Engineer: A tryptophan sits on a helix at the site on our target, cytochrome c oxidase assembly factor 6 from Paragonimus.

The target sequence is: MNTKLLKKSGREKCWSARDVYWNCVTQILSQPENAQLTEPEVRKKCSKERELYEDACPGVWVTLFDQKREFELFKAQKFEEDLKSAMTGRRTG

The starting design, a 93-residue minibinder, is: SEEIQRTLDSLAKHMISANNSMKYMPPEPFIERFKELVEKSKKVTGLDVSKFEEYVEILRRNAGRKMIAMVLLLSFVSELIEMLLARLNKLEQ

A model of the two together, with the target as the first chain:
Amino acid sequence: MNTKLLKKSGREKCWSARDVYWNCVTQILSQPENAQLTEPEVRKKCSKERELYEDACPGVWVTLFDQKREFELFKAQKFEEDLKSAMTGRRTG
Amino acid sequence: SEEIQRTLDSLAKHMISANNSMKYMPPEPFIERFKELVEKSKKVTGLDVSKFEEYVEILRRNAGRKMIAMVLLLSFVSELIEMLLARLNKLEQ
Repeated sequence: MNTKLLKKSGREKCWSARDVYWNCVTQILSQPENAQLTEPEVRKKCSKERELYEDACPGVWVTLFDQKREFELFKAQKFEEDLKSAMTGRRTG
Repeated sequence: SEEIQRTLDSLAKHMISANNSMKYMPPEPFIERFKELVEKSKKVTGLDVSKFEEYVEILRRNAGRKMIAMVLLLSFVSELIEMLLARLNKLEQ
């Protein structure tokens, strides 16, 4: 595993490229015609942004950021479902 | 500076390891490793880590609720990473 982190300017370039990629992903998925796309399909539509992101960041940090994105989505889904259940928790019959 | 970078590397690896192992292992070993990394972060930065020491106690209280404990762990590790990155960026000015 890479044990040396980038210097400050390199970290800023890495963070920026990460944000560009995930903004591309978010923009694609915000469109109704794309709402059903799988992760591989969305990544392909943002392939240039993905390439730049992987080029700018050390591999371990790409792995970390990808996992963090997924864990944040899981967390939001779990808490939202709990709130929805509490608010609509009646059984209608 | 180099010790901070090594600590960041350890934190990133811990977050990745915890995320990959979440469904197979109990949270307690990951909580204790987080405690070790909080202590190391204090040692290498000199910063006040009392918030993270409280986080360790929160994790211990919730260890019996595996999913909650692991979600909190990933969030808290991410927060500590951000604190160390901010410190590293300041030292490199």

How do they meet?

Analyst: The binder uses its first and fourth helices. Its Ala12 and Ile81 touch that tryptophan, the target's Trp61. Binder Met15, Ile16 and Leu74 cover a stretch including target Leu64, Gln67 and Phe71, while binder Leu88, Asn89 and Glu92 gather around target Arg11. Every structure and outcome here is computed, with no experimental confirmation.

Engineer: Would arginine in place of the binder's Leu74 tighten or loosen the grip on the target?

Analyst: Loosen it, the prediction says. Arginine still touches target Phe71, but a charged side chain probably suits that ring less than leucine does. Elsewhere, binder Asn19 loses its hydrogen bond to target Gln67.

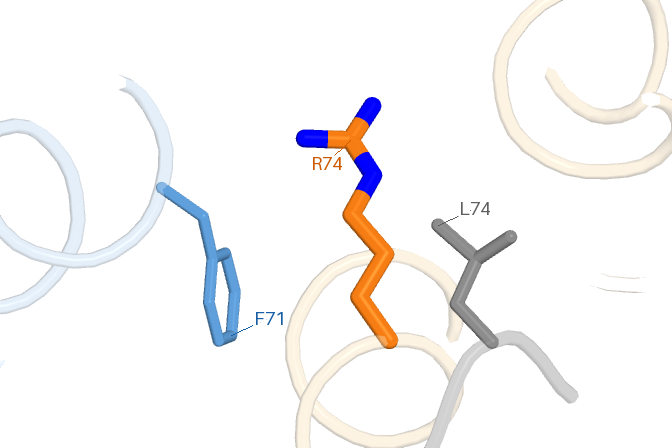
Arginine in place of Leu74 beside target Phe71, with the old side chain gray, the new one orange and target residues blue. Here and below, any dashes link polar atoms that lie close in one sampled model; a bond that most other predictions lack is treated as absent in the text.

Engineer: What's the binding verdict on aspartate in place of Leu88?

Analyst: Very unfavorable: much weaker predicted binding. Leucine rests against target Arg11, and although aspartate might seem a natural partner for arginine, the variant has no reliable bound arrangement. Nonpolar contact with the arginine may be what matters here.

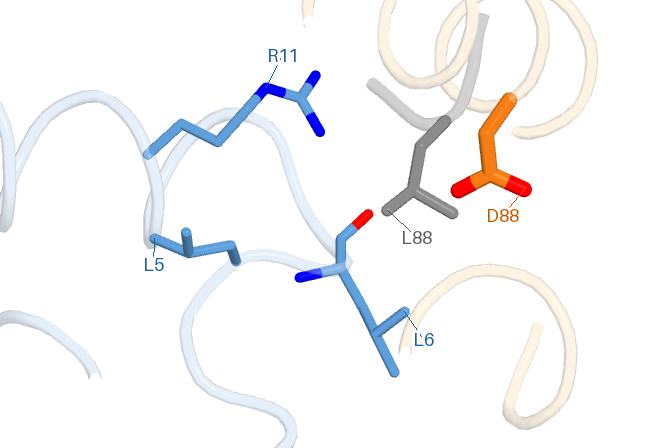
Aspartate in place of Leu88, with target Leu5, Leu6 and Arg11.

Engineer: Is a variant with tryptophan in place of Asn19, tyrosine in place of Met67 and tyrosine in place of Asn89 going to bind worse?

Analyst: No, about equally, as modelled. Trp19 trades a hydrogen bond to target Gln67 for broader contact reaching Phe71 and Phe74. Position 67 shifts from target Phe74 to Phe79, and position 89 moves its hydrogen bond from target Arg11 to Trp15. Gains and losses may cancel, and none of these changes is kept.

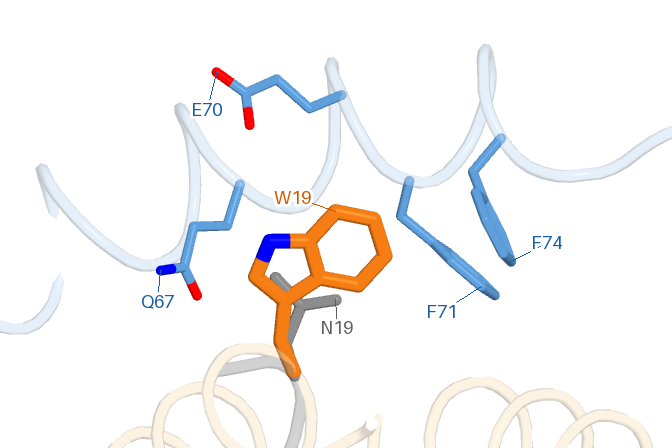
Tryptophan in place of Asn19, with target Gln67, Glu70, Phe71 and Phe74.

Engineer: How does phenylalanine in place of Ile81 look for binding?

Analyst: Poor; predicted binding deteriorates. The ring keeps target Trp61 and adds Leu64 and Phe65, but binder Ala12 leaves Trp61 and binder Asn20 loses its hydrogen bond to target Gln67. The extra bulk may displace the first helix.

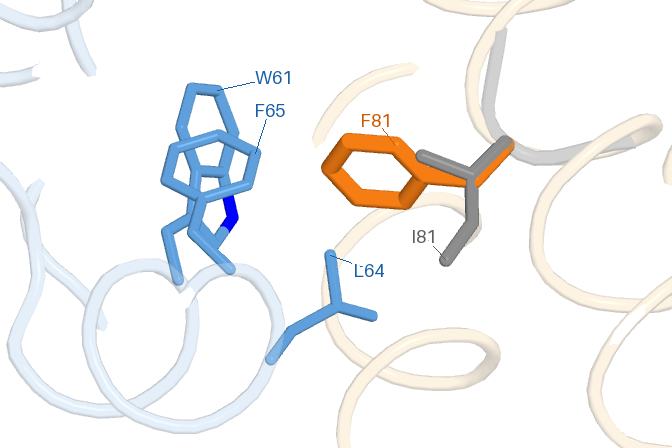
Phenylalanine in place of Ile81, with target Trp61, Leu64 and Phe65.

Engineer: Identify the impact of serine in place of Asp9 together with tyrosine in place of Leu88.

Analyst: Computed binding strength decreases. Serine hydrogen-bonds to the backbone of target Thr3, a residue aspartate simply touches, and tyrosine keeps target Arg11 while adding Leu5. Binder Glu92 loses its hydrogen bond to the backbone of target Lys8, which may contribute, but neither change can be blamed alone.

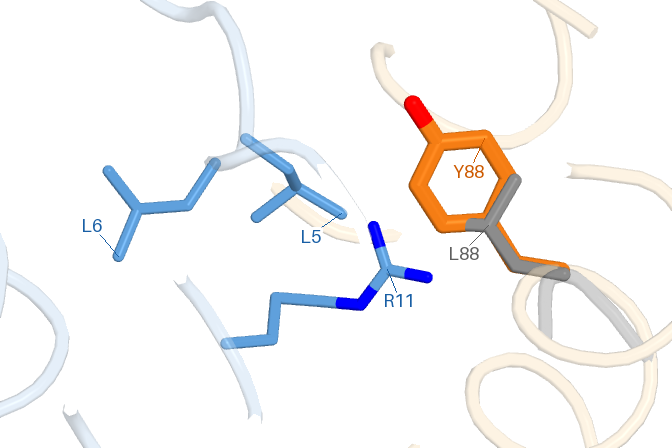
Tyrosine in place of Leu88, with target Leu5, Leu6 and Arg11.

Engineer: With phenylalanine in place of Leu85, is binding tightened or loosened?

Analyst: Tightened, by the look of the prediction. Leucine reaches only target Trp15, whereas phenylalanine also meets Arg11 and Trp61. An aromatic ring plausibly fills the space among those flat side chains better. This variant becomes the running best.

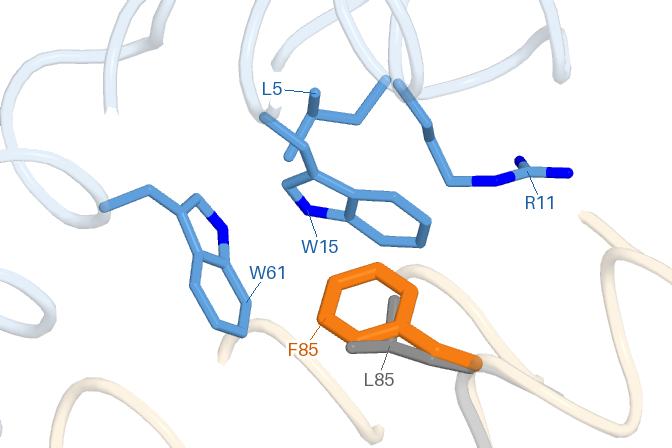
Phenylalanine in place of Leu85, with target Leu5, Arg11, Trp15 and Trp61.

Engineer: Would serine in place of Met25 tighten or loosen that design's grip?

Analyst: Neither, the prediction suggests. This binder loop position makes no lasting target contact with either side chain, and methionine stays.

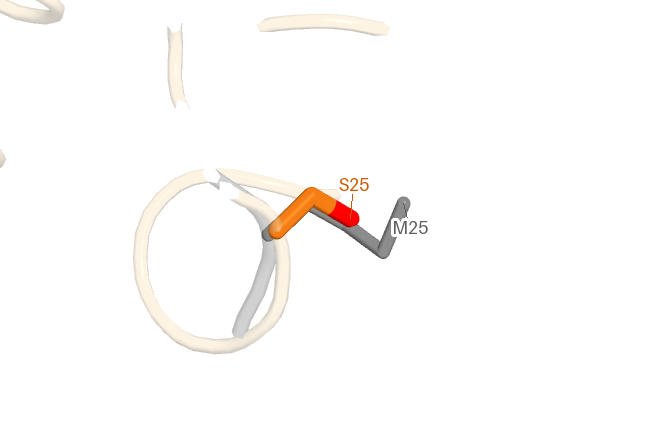
Serine in place of Met25, with no target residue near enough to draw.

Engineer: What's the verdict on alanine in place of Leu74 plus valine in place of Ile81?

Analyst: Strongly unfavorable: far weaker modelled binding. The positions still touch target Phe71 and Trp61, respectively, but smaller side chains probably fill the space less well. Binder Ile68 also loses target Phe79 and Asp82. The two changes' effects can't be separated.

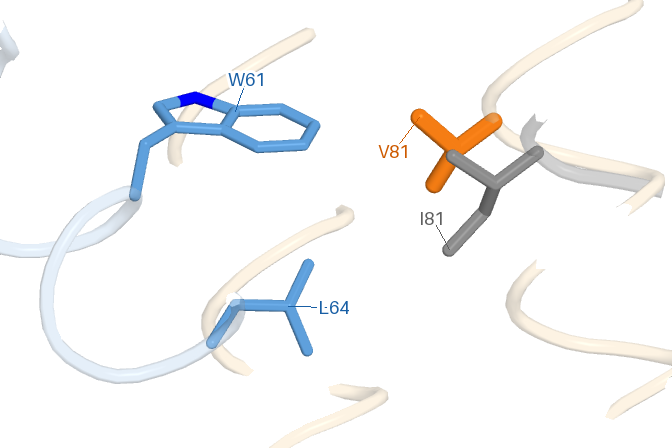
Valine in place of Ile81, with target Trp61 and Leu64.

Engineer: Will binding be worse with tryptophan in place of Ala12, isoleucine in place of Phe85 and glutamine in place of Leu88?

Analyst: Yes, far worse by prediction, with no dependable placement on the target. Tryptophan may crowd target Trp61 where alanine fits, isoleucine removes the ring beside target Trp15, and glutamine puts a polar group by target Arg11. Any of these could contribute.

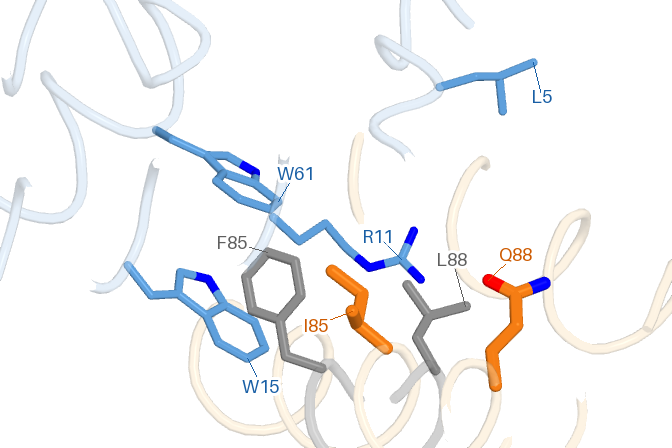
Isoleucine in place of Phe85 and glutamine in place of Leu88, with target Leu5, Arg11, Trp15 and Trp61.

Engineer: How do tryptophan in place of Leu8 and leucine in place of Met67 look?

Analyst: Very poor; expected binding deteriorates sharply. In the running best these positions touch target Trp61 and Phe79, and the replacements keep those while adding Leu5 and Phe74, respectively. Binder Met15 loses target Leu64, and contacts with target Asp82 and Leu83 go too, though that doesn't clearly explain so large a drop.

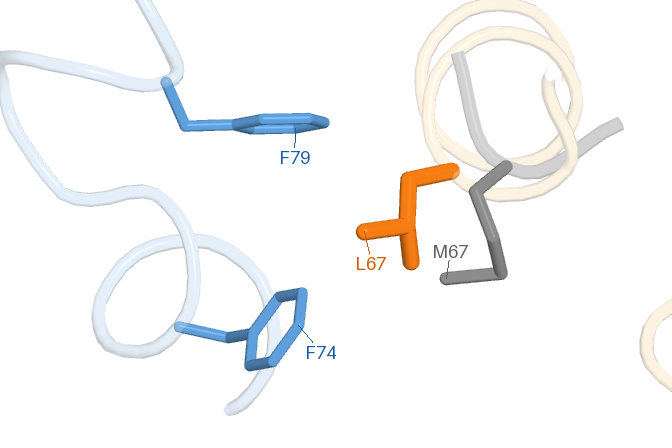
Leucine in place of Met67, with target Phe74 and Phe79.

Engineer: Identify the impact of tyrosine in place of Gln5 and aspartate in place of Glu92.

Analyst: Predicted binding strength increases. Glutamine touches target Leu5 and Leu6; tyrosine also lies along Met1, Asn2 and Thr3, hydrogen-bonding to the Asn2 backbone. The shorter Asp92 gives up target Lys7 but keeps the salt bridge to Arg11. The ring's coverage of the target's N-terminal loop is a plausible cause, though it isn't isolated. Both changes join the running best.

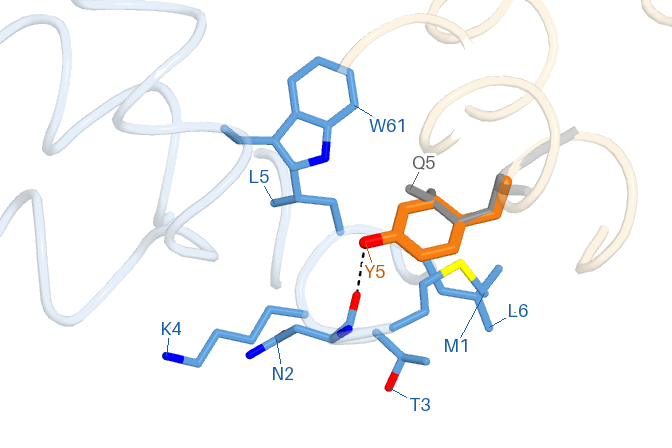
Tyrosine in place of Gln5, with target Met1 through Leu6 and Trp61.

Engineer: With phenylalanine in place of Met15, phenylalanine in place of Lys23 and glutamate in place of Arg87, is binding tightened or loosened?

Analyst: Tightened, as modelled. Met15 touches only target Leu64 in the running best, while Phe15 spans Leu64, Gln67, Lys68 and Phe71. Binder Ile81 gains target Leu64 as well. Positions 23 and 87 have no stable target contact before or after, so Phe15 seems the likeliest contributor, but all three arrive together and all carry forward.

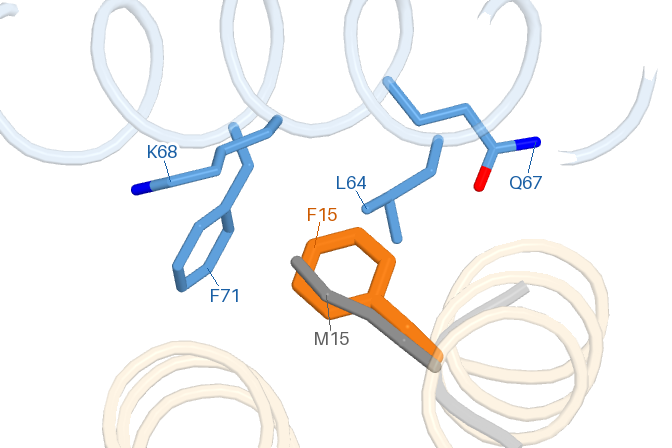
Phenylalanine in place of Met15, with target Leu64, Gln67, Lys68 and Phe71.

Engineer: Would threonine in place of Tyr5, tyrosine in place of Asn20 and tryptophan in place of Ser78 tighten or loosen the grip?

Analyst: Loosen it, by prediction. Threonine only grazes the target loop that tyrosine covers, and position 20 loses its hydrogen bond to target Gln67. Trp78 swaps a hydrogen bond to target Lys68 for contact with Leu64, Phe65 and Lys68, which apparently doesn't compensate.

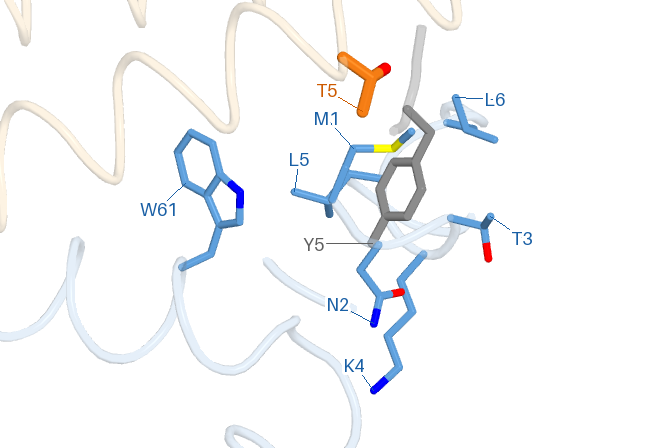
Threonine in place of Tyr5, with target Met1 through Leu6 and Trp61.

Engineer: What's the binding verdict on tryptophan in place of Asn89?

Analyst: Indifferent: no real change is predicted. A hydrogen bond to target Arg11 gives way to contact with Lys8, Arg11 and Glu12, seemingly an even trade. Asparagine stays.

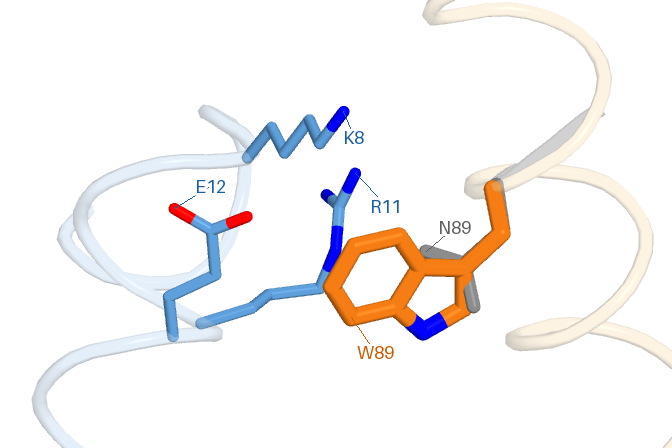
Tryptophan in place of Asn89, with target Lys8, Arg11 and Glu12.

Engineer: Is the variant with valine in place of Ser1 and methionine in place of Phe15 going to bind worse?

Analyst: Yes, much worse, as computed. Position 1 just brushes target Leu6 either way, whereas methionine keeps target Leu64 but loses Gln67, Lys68 and Phe71. That strengthens the case for a ring at position 15, although valine's effect isn't separated out.

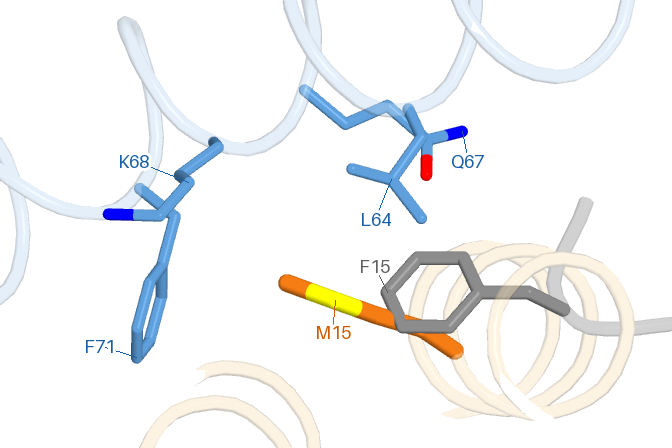
Methionine in place of Phe15, with target Leu64, Gln67, Lys68 and Phe71.

Engineer: How do threonine in place of Ile16, glutamate in place of Ser75 and phenylalanine in place of Glu82 look?

Analyst: Very poor; modelled binding falls steeply. Glu75 forms salt bridges with target Lys68 and Lys75 where serine makes little contact, but it also sits near the target's negatively charged Glu72. Thr16 loses target Gln67, position 82 loses a faint touch on Lys68, and binder Phe15 comes off target Gln67 and Phe71. Lost packing and charge repulsion may outweigh the new bridges.

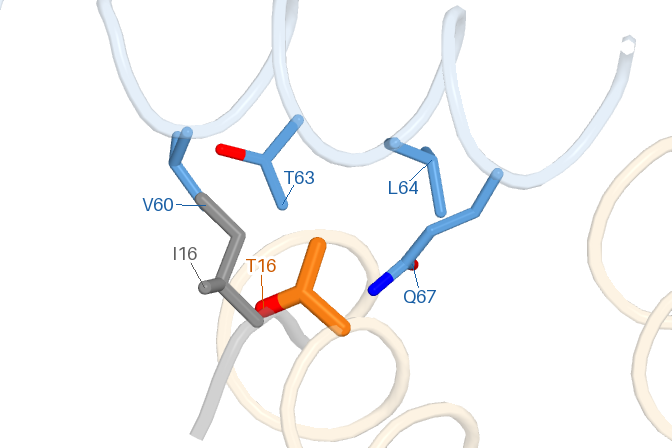
Threonine in place of Ile16, with target Val60, Thr63, Leu64 and Gln67.

Engineer: Identify the impact of arginine in place of Glu2, glutamate in place of Ala12 and leucine in place of Phe15.

Analyst: Expected binding strength decreases greatly, and no trustworthy complex emerges. Glu2 hardly reaches target Leu6, so the likelier causes are a charge where alanine meets target Trp61 and the missing ring beside target Leu64 and Phe71.

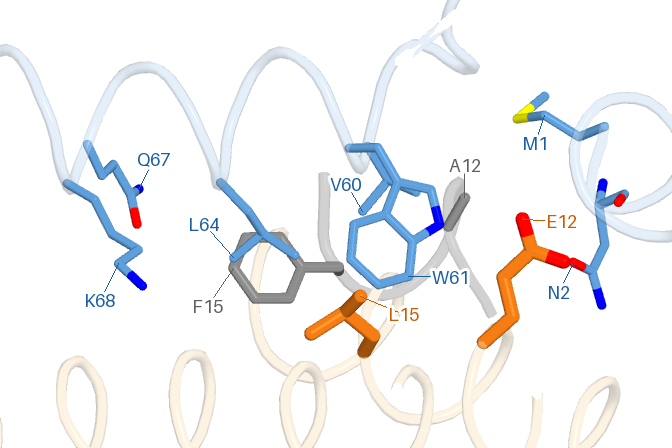
Leucine in place of Phe15 and glutamate in place of Ala12, with target residues including Val60, Trp61, Leu64, Gln67 and Lys68.

Engineer: Which design is best overall?

Analyst: The running best, which is predicted to bind far better than the start, through a confidently modelled interface. It carries Tyr5, Phe15, Phe23, Phe85, Glu87 and Asp92.

Its sequence is: SEEIYRTLDSLAKHFISANNSMFYMPPEPFIERFKELVEKSKKVTGLDVSKFEEYVEILRRNAGRKMIAMVLLLSFVSELIEMLFAELNKLDQ

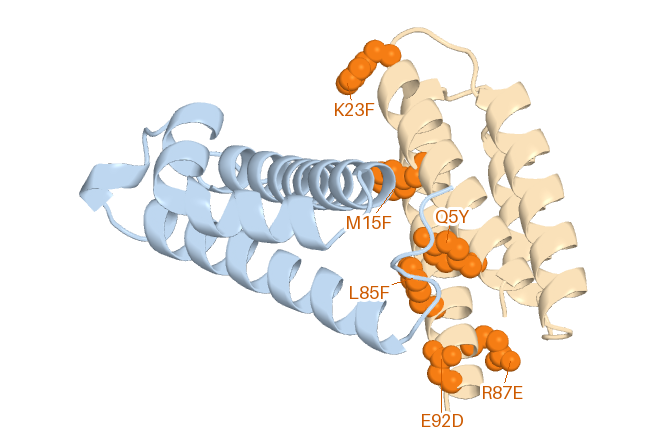
The whole final complex, with the target pale blue, the binder pale orange and side chains that differ from the start as orange spheres.

Engineer: What does this target want from a binder?

Analyst: The predictions favor aromatic rings at three binder positions: Phe85 among target Arg11, Trp15 and Trp61, Phe15 across the target helix from Leu64 to Phe71, and Tyr5 along the target's N-terminal loop. Only Phe85 has the support of a single-change variant.

Around those, they favor keeping a small Ala12 by target Trp61 and medium-sized nonpolar side chains at binder positions 16, 74, 81 and 88. The best design also retains polar partners: binder Asn19 and Asn20 for target Gln67, Ser78 for target Lys68, and Asn89 and an acidic residue 92 for target Arg11.

They disfavor arginine at 74, aspartate at 88 and phenylalanine at 81, as well as combinations that shrink the nonpolar residues, enlarge position 12 or remove the favored rings. Added contact alone is a poor guide, since a larger side chain can gain neighbors while the interface loses packing or hydrogen bonds elsewhere.